# Lab notebook: a nanobody loop against a MerR-family regulator

The residue that most sets this site apart is an arginine near the end of a target helix, a positive charge with tyrosines and polar side chains around it. It belongs to a MerR family transcriptional regulator from Bacillales, possibly a single domain of it; proteins of this family bind DNA. The binder is a nanobody. Every structure and every outcome below is computed by a structure prediction model, and nothing here has been measured at the bench.

Target sequence: MKGTITINQLARIFDISHHQIRYYEEKGLLFPSYVDKNKYRKYALKEIYQLAQILMLRNLNISINQIKDI

Starting nanobody: DVQLVESGGGLVNPGGSLRLSCAASGRTISTLAMGWFRQAPGKEREFVVAISSGGKTKDAVSLEGRFTISRDNAKNTVYLQINSLRPEDTAVYYCASAKTPLDEVIRFDEDFDYWGQGTLVTVSS

A model of the two together, with the target as the first chain:
Amino acid sequence: MKGTITINQLARIFDISHHQIRYYEEKGLLFPSYVDKNKYRKYALKEIYQLAQILMLRNLNISINQIKDI
Amino acid sequence: DVQLVESGGGLVNPGGSLRLSCAASGRTISTLAMGWFRQAPGKEREFVVAISSGGKTKDAVSLEGRFTISRDNAKNTVYLQINSLRPEDTAVYYCASAKTPLDEVIRFDEDFDYWGQGTLVTVSS
């Protein structure tokens, strides 16, 4: 689909590993827009923005639980 | 899955230094996010210092840089170097680990998956 990227492309945008993205998913902070027929997680602009927000808040020492409350 | 065992605690004089060890078994920790916490009597457990999978470190600002984390991959061990010891540093010190590599330096109890049983450091007054 147009406008979506893979987990590895998303990781490259923020210079982090895909493990970090999966960690936020496991903690309930970030979810793919959808999972395609080949089982690849796909992320759209909304999820890119959400990850940027998560990274900013974590850098400010905001806990996972606090981010969930926002 | 991972067992963490702290050692090196004991009785020390004010102004002294001490190195604590956290030996890991069951899994290699060379790529894992790791951290040190402490709990003084009657207080909540507090963050001391941590290291990311990439080697970035972050310490609690209130500790004035007296606490340094390091990693020895050959021994599958993480260390806590404590300098300029003060009586308020008396606490049980805990090693903690995430179960995956993480690029961020994690610092909250909820961020970590595995915990050691702790080692007691007592600084005489």

Numbering runs sequentially along each chain, so nanobody positions don't follow an antibody scheme. The arginine is target R58. In the starting model, the binder reaches the target through its third variable loop, CDR3. Binder E104 and D111 both form salt bridges with R58. Binder P101 and L102 lie against target H19, Q20 and Y23, D103 bonds with S17, and F108 and E110 cover the stretch from N61 to N65. Each candidate below changes two residues at once and is compared with the current lead.

## L102T/F108H

Two CDR3 side chains become more polar: leucine to threonine at 102, phenylalanine to histidine at 108. Predicted binding after L102T/F108H is stronger, and this candidate becomes the current lead.

L102 packs against target Q20 and Y23; T102 keeps only Y23. F108 lies on N61, I62 and S63, while H108 stays against N61 and S63 and adds hydrogen bonds to N61. A polar ring probably suits this polar patch better than a greasy one, though the pair doesn't separate the two effects.

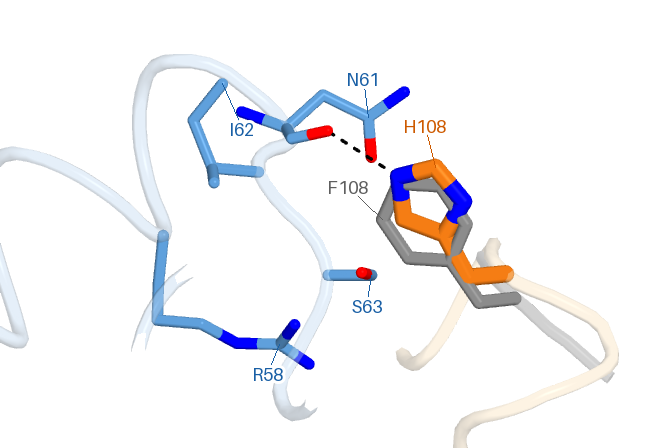
Close-up of F108H, with the old side chain in gray, the new one in orange and target residues R58, N61, I62 and S63 in blue. Only one of the repeated predictions is pictured each time, with dashes for its possible hydrogen bonds; the text goes by what most predictions agree on, which may be fewer bonds.

## P101S/D111M

Here proline gives way to small, polar serine, and an acid to the uncharged thioether side chain of methionine. The modelled binding outcome for P101S/D111M, with the current lead as the point of comparison, is a large loss. The lead stays.

In the lead, P101 packs against target H19. D111 pairs with R58, touches S63 and I64, and bonds to the backbone of I64. The model gives no reliable placement for either replacement. Methionine can't offer R58 a negative charge, which may be part of the cost.

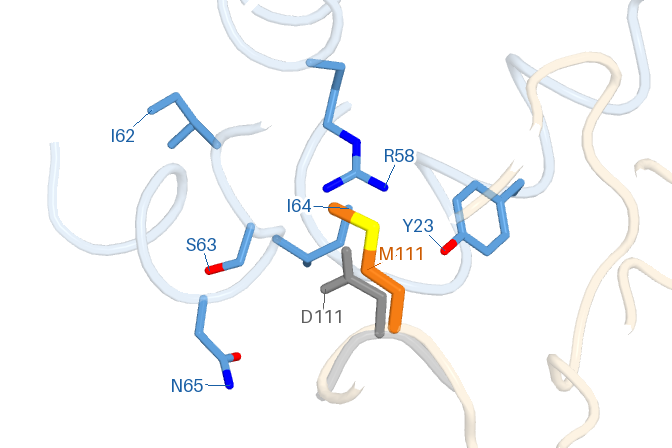
Close-up of D111M laid onto the earlier design's pose, with target residues Y23, R58, I62, S63, I64 and N65.

## P101L/D103Y

Both changes add bulk at the start of the contact loop: leucine at 101, tyrosine at 103. Computed affinity after P101L/D103Y stands below that of the current lead, which is kept.

L101 still packs against target H19, as P101 does. D103 only grazes S17 and Q20 in the lead, whereas Y103 lies against S17 and H19. Elsewhere, binder K99 loses its packing on E26. The added aromatic surface apparently doesn't repay what the pair gives up.

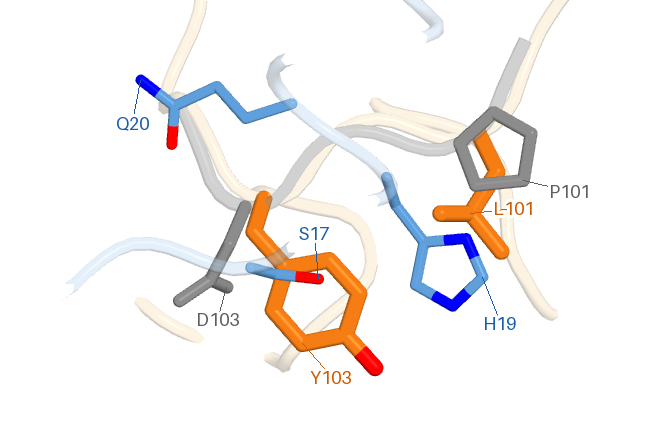
Close-up of D103Y and P101L, with target residues S17, H19 and Q20.

## D103S/E104R

Serine removes one acid, and arginine reverses the charge of its neighbor. For the candidate carrying D103S/E104R, the predicted association with the target is strongly disfavored relative to the current lead. The lead is unchanged.

E104 packs on target Q20 and R58, hydrogen-bonds with Y24 and forms a salt bridge with R58; D103 makes only slight contact with S17 and Q20. Neither new side chain can be placed with confidence. An arginine facing R58 would set like charges together, a likely penalty.

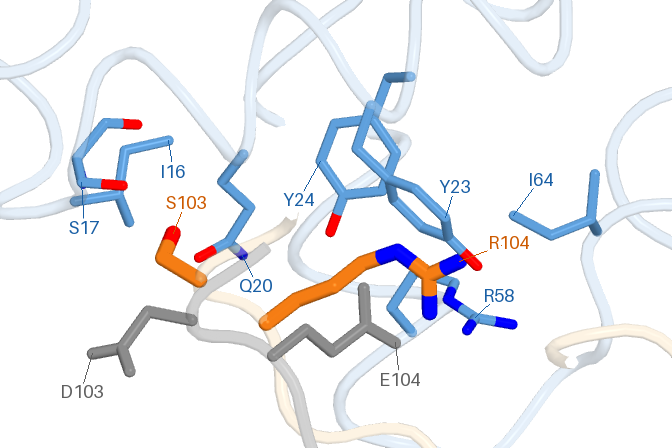
Close-up of E104R and D103S laid onto the earlier design's pose, with target residues I16, S17, Q20, Y23, Y24, R58 and I64.

## E110D/D113E

These changes keep both negative charges but shorten the side chain at 110 and lengthen it at 113. Predicted binding affinity following E110D/D113E turns out higher, and the pair is carried forward in a new lead.

D110 retains the hydrogen bonds to target S63 and N65 and the packing on S63 that E110 makes. D113 pairs with K27 but sits near the like charge of E26; E113 keeps the K27 salt bridge without that clash. Easing this repulsion may help, even though K99 loses its contacts with E26 and I106 its packing on Y23.

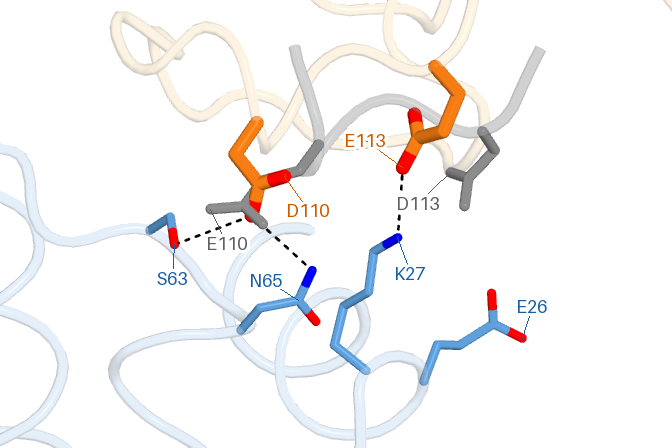
Close-up of E110D and D113E, with target residues E26, K27, S63 and N65.

## T100E/D103E

Glutamate enters at two positions, adding a charge at 100 and lengthening the acid at 103. Predicted binding after T100E/D103E is much weaker, so the lead holds.

T100 packs on target Y23 and E26. E100 does too, but now brings a negative charge close to E26, and that repulsion is a plausible cost. E103 preserves D103's hydrogen bond to S17, so that contact gives no account of the drop.

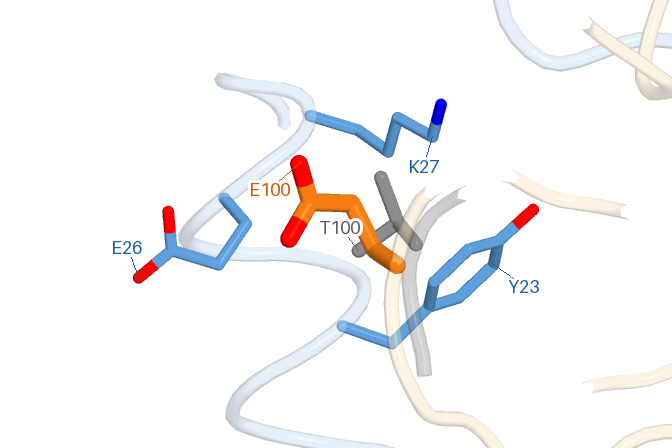
Close-up of T100E, with target residues Y23, E26 and K27.

## I106N/D110Y

Asparagine replaces a hydrophobic residue, and a large aromatic ring replaces a compact acid. The computed binding outcome for I106N/D110Y, set against the current lead, is a large loss. The lead remains in place.

I106 makes only marginal contact with target Y23 and R58. D110 does more, hydrogen-bonding with S63 and N65 and packing on S63. The model can't settle where the new side chains go. Tyrosine's size may be hard to fit where aspartate sits, but the two changes aren't separated.

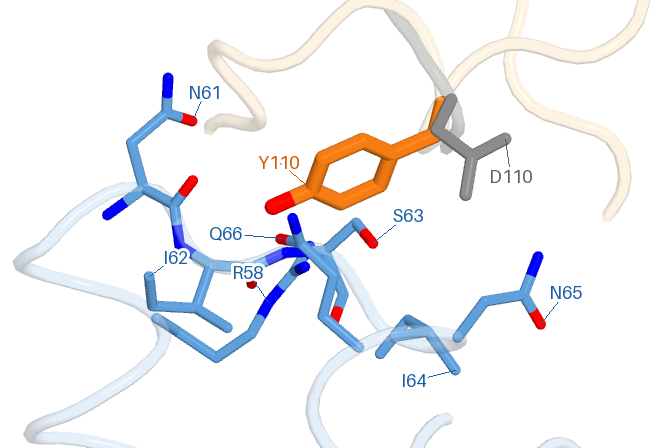
Close-up of D110Y laid onto the earlier design's pose, with target residues R58, N61, I62, S63, I64, N65 and Q66.

## P101I/D111I

Isoleucine goes in at both positions, replacing a proline and an acid. Modelled affinity after P101I/D111I stands far below that of the current lead, which isn't replaced.

P101 now makes only light contact with target Y23. D111 holds its salt bridge with R58, packs on S63 and bonds to the backbone of I64. No dependable new contacts emerge for either isoleucine. A hydrocarbon side chain can't pair with R58, which may explain part of the fall.

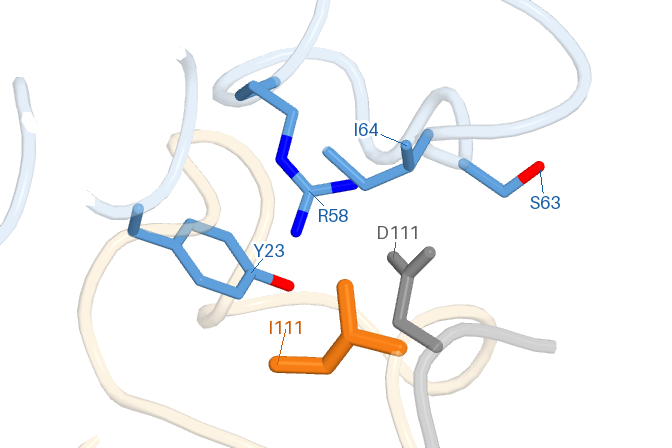
Close-up of D111I laid onto the earlier design's pose, with target residues Y23, R58, S63 and I64.

## D103G/D110T

Two acids go: glycine leaves 103 without a side chain, and threonine leaves 110 polar but neutral. For the candidate carrying D103G/D110T, predicted association with the target is strongly disfavored relative to the current lead. It isn't carried forward.

D103 hydrogen-bonds with target S17, and D110 with S63 and N65. The variant's loop position is too uncertain to say which bonds survive. Glycine certainly has no side chain to bond with S17, but the share of the loss due to each change is unknown.

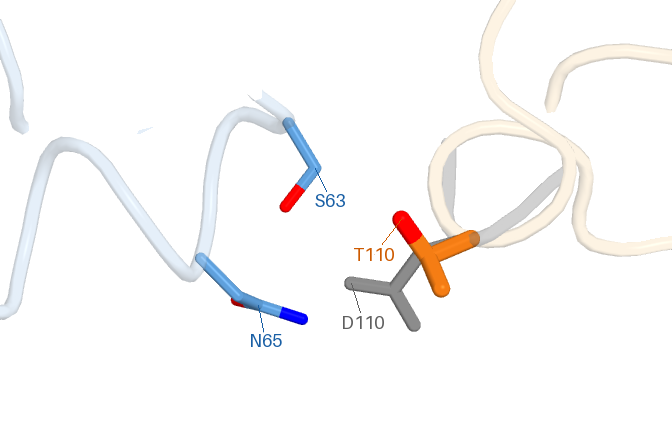
Close-up of D110T laid onto the earlier design's pose, with target residues S63 and N65.

## D103N/D111T

Both changes swap an acid for a neutral polar residue. Predicted binding affinity following D103N/D111T turns out much lower, and the lead stands.

The lead has D103 bonded to target S17 and D111 paired with R58, against S63 and bonded to the I64 backbone. The model loses a clear view of both replacements. Threonine is polar but carries no charge for R58, a likely weakness.

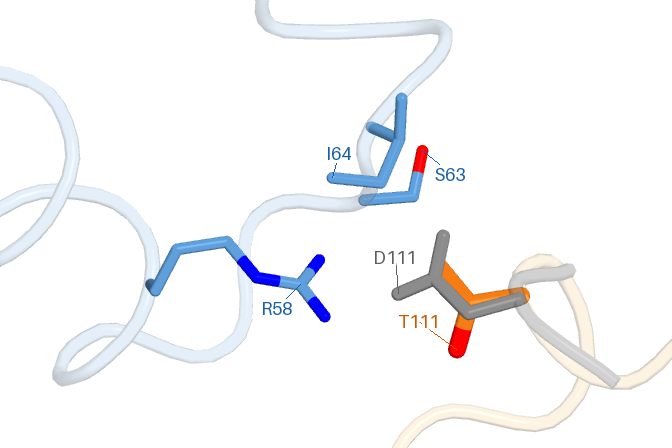
Close-up of D111T laid onto the earlier design's pose, with target residues R58, S63 and I64.

## P101A/E104Y

Alanine trims the proline, while tyrosine trades a charge for an aromatic ring with a hydroxyl. Predicted binding after P101A/E104Y is much weaker. The current lead is retained.

P101 touches target Y23 only lightly. E104 packs on Q20, hydrogen-bonds with Y24 and forms a salt bridge with R58. Neither substitute has a position that can be trusted. Tyrosine's hydroxyl can hydrogen-bond but can't replace the negative charge facing R58.

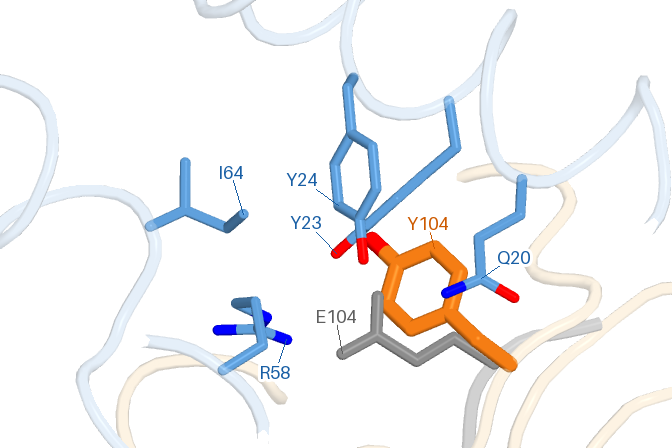
Close-up of E104Y laid onto the earlier design's pose, with target residues Q20, Y23, Y24, R58 and I64.

## T100S/E104F

Serine is a slight trim at 100; phenylalanine makes 104 fully hydrophobic. The modelled binding outcome for T100S/E104F, compared with the current lead, is a large loss, and the lead is kept.

This time the new contacts are readable. S100 hydrogen-bonds with target E26, and F104 packs on H19, Q20 and Y23. But the Y24 bond and R58 salt bridge of E104 are gone, and D111 loses its contacts with S63 and the I64 backbone. Aromatic packing apparently fails to compensate for the lost charge pairing.

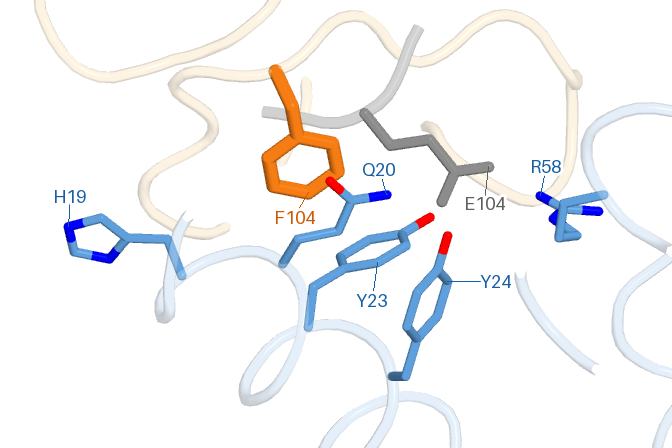
Close-up of E104F, with target residues H19, Q20, Y23, Y24 and R58.

## E104K/H108A

Lysine reverses the charge at 104, and alanine removes the imidazole at 108. Computed affinity after E104K/H108A stands far below that of the current lead, which carries on.

E104 bonds with target Y24 and pairs with R58. H108 packs on N61 and S63, while its backbone hydrogen-bonds with N61. The predicted pose gives no firm contacts for the replacements. Lysine would probably repel R58, and alanine has far less surface to offer N61 and S63.

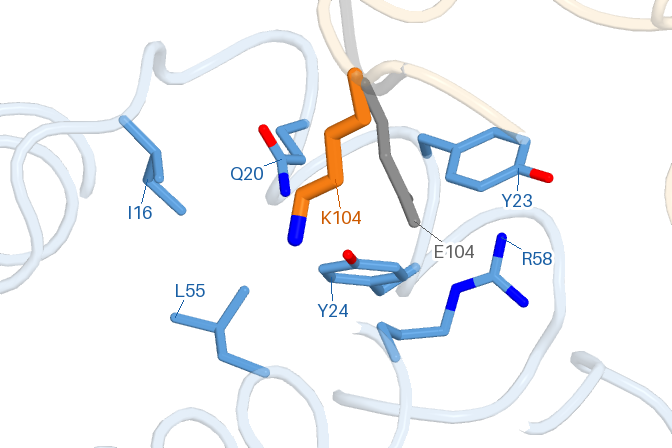
Close-up of E104K laid onto the earlier design's pose, with target residues I16, Q20, Y23, Y24, L55 and R58.

## T102R/R107V

One change introduces a positive charge at 102; the other removes one at 107. For the candidate carrying T102R/R107V, predicted association with the target is strongly disfavored relative to the current lead. The lead doesn't move.

T102 packs on target Y23, whereas R102 packs on Q20 and comes close to R58, where like charges should repel. E104 loses its contacts with Q20 and Y24. V107 stays against N61 but gives up R107's hydrogen bond to the backbone of N59.

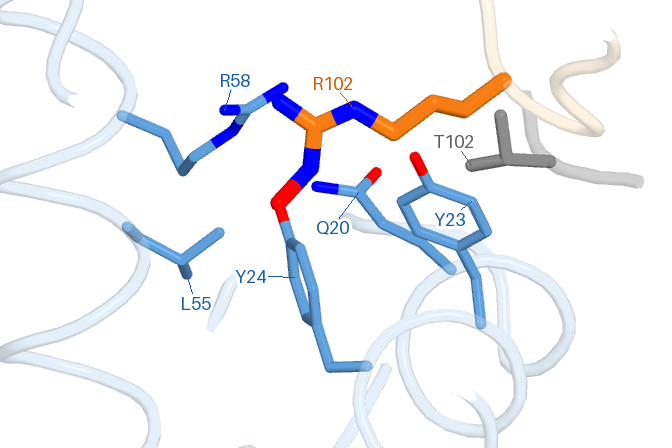
Close-up of T102R, with target residues Q20, Y23, Y24, L55 and R58.

## D103N/R107Q

Both changes neutralize a charge while keeping a polar side chain. Predicted binding affinity following D103N/R107Q turns out much lower, and the lead is unchanged.

N103 keeps the hydrogen bond to target S17 and even packs on it. Q107 barely reaches N61, whereas R107 packs there and bonds to the N59 backbone. That lost reach may contribute, but the neutralized acid at 103 can't be ruled out.

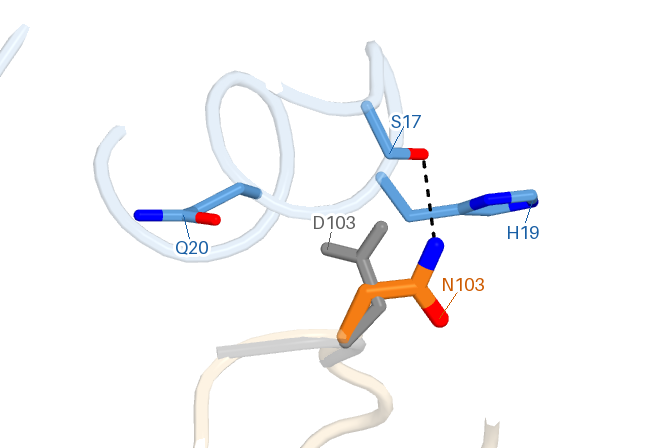
Close-up of D103N, with target residues S17, H19 and Q20.

## T28S/G54N

These changes fall outside CDR3: serine for threonine in CDR1, asparagine for glycine in CDR2. Predicted binding after T28S/G54N is stronger, and the candidate becomes the new lead.

Neither position has a steady contact with the target before or after the change. The contacts therefore don't explain the gain, and the pair doesn't show which change matters.

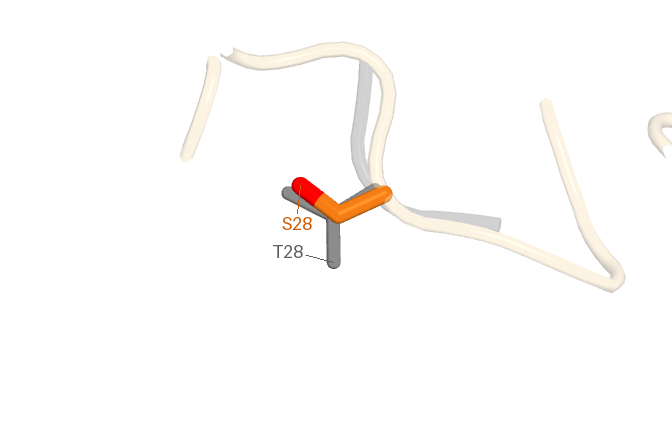
Close-up of T28S, with no target residue close enough to be drawn.

## D103E/E113D

One acid grows longer and the other shorter, with no change in charge. The modelled binding outcome for D103E/E113D, measured against the current lead, is a large loss. The lead stays as it is.

E103 still hydrogen-bonds with target S17. E113 forms a salt bridge with K27, but D113 scarcely touches it. The shorter acid's weaker hold on K27 is a plausible contributor; the S17 bond alone explains nothing.

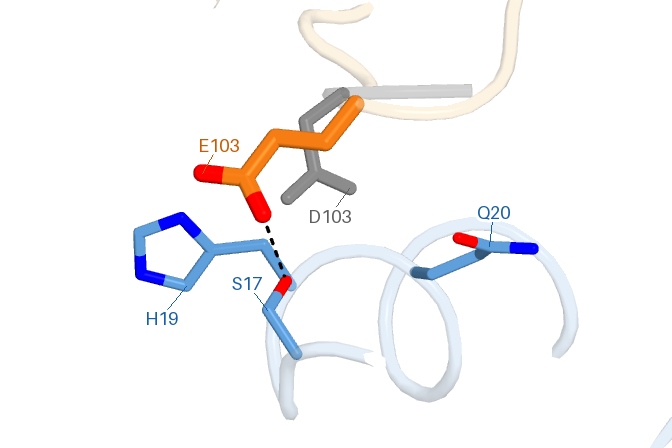
Close-up of D103E, with target residues S17, H19 and Q20.

## The design that stands

The overall best is the lead that carries T28S, G54N, L102T, F108H, E110D and D113E. Its predicted binding is far stronger than the starting design's.

Final nanobody: DVQLVESGGGLVNPGGSLRLSCAASGRSISTLAMGWFRQAPGKEREFVVAISSNGKTKDAVSLEGRFTISRDNAKNTVYLQINSLRPEDTAVYYCASAKTPTDEVIRHDDDFEYWGQGTLVTVSS

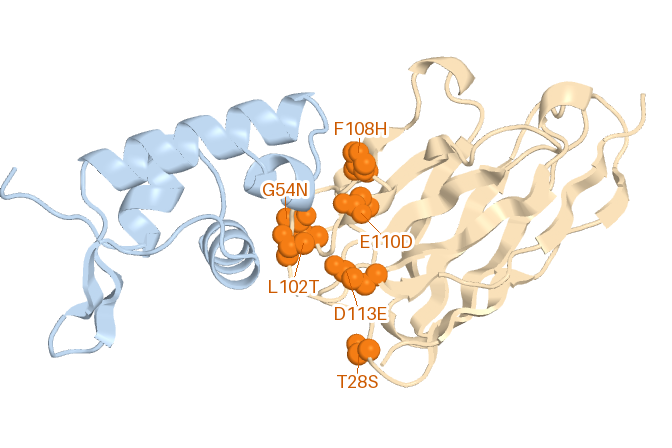
The whole final complex, with the target in pale blue, the binder in pale orange and the side chains that differ from the start as orange spheres.

## What this target wants from a binder

The predictions favor an acidic CDR3 built around target R58. Binder E104 and D111 both pair with it, and every tested replacement of either, whether neutral, hydrophobic or, at 104, positive, accompanies a large loss. Each came with a second change, so the size of each contribution remains open.

At 110, a short acid suits S63 and N65; tyrosine and threonine both appear in losing pairs. At 113, glutamate looks better than aspartate for reaching K27, since the lead gains with it and falls when it is reversed, though never in isolation. Near E26, added negative charge looks risky, as T100E suggests.

Position 103 favors aspartate over every alternative tried. Asparagine and glutamate can keep the S17 bond and still appear in much weaker candidates, so that bond isn't the whole story. P101 is also best left alone on present evidence, though its partners cloud the case.

Around Y23 and N61, modest polar side chains fare well: threonine at 102 and histidine at 108. Arginine at 102 risks repelling R58. R107 seems worth keeping for its reach to N59 and N61. The gain with T28S/G54N is a reminder that changes away from the interface can matter for reasons the contacts don't reveal.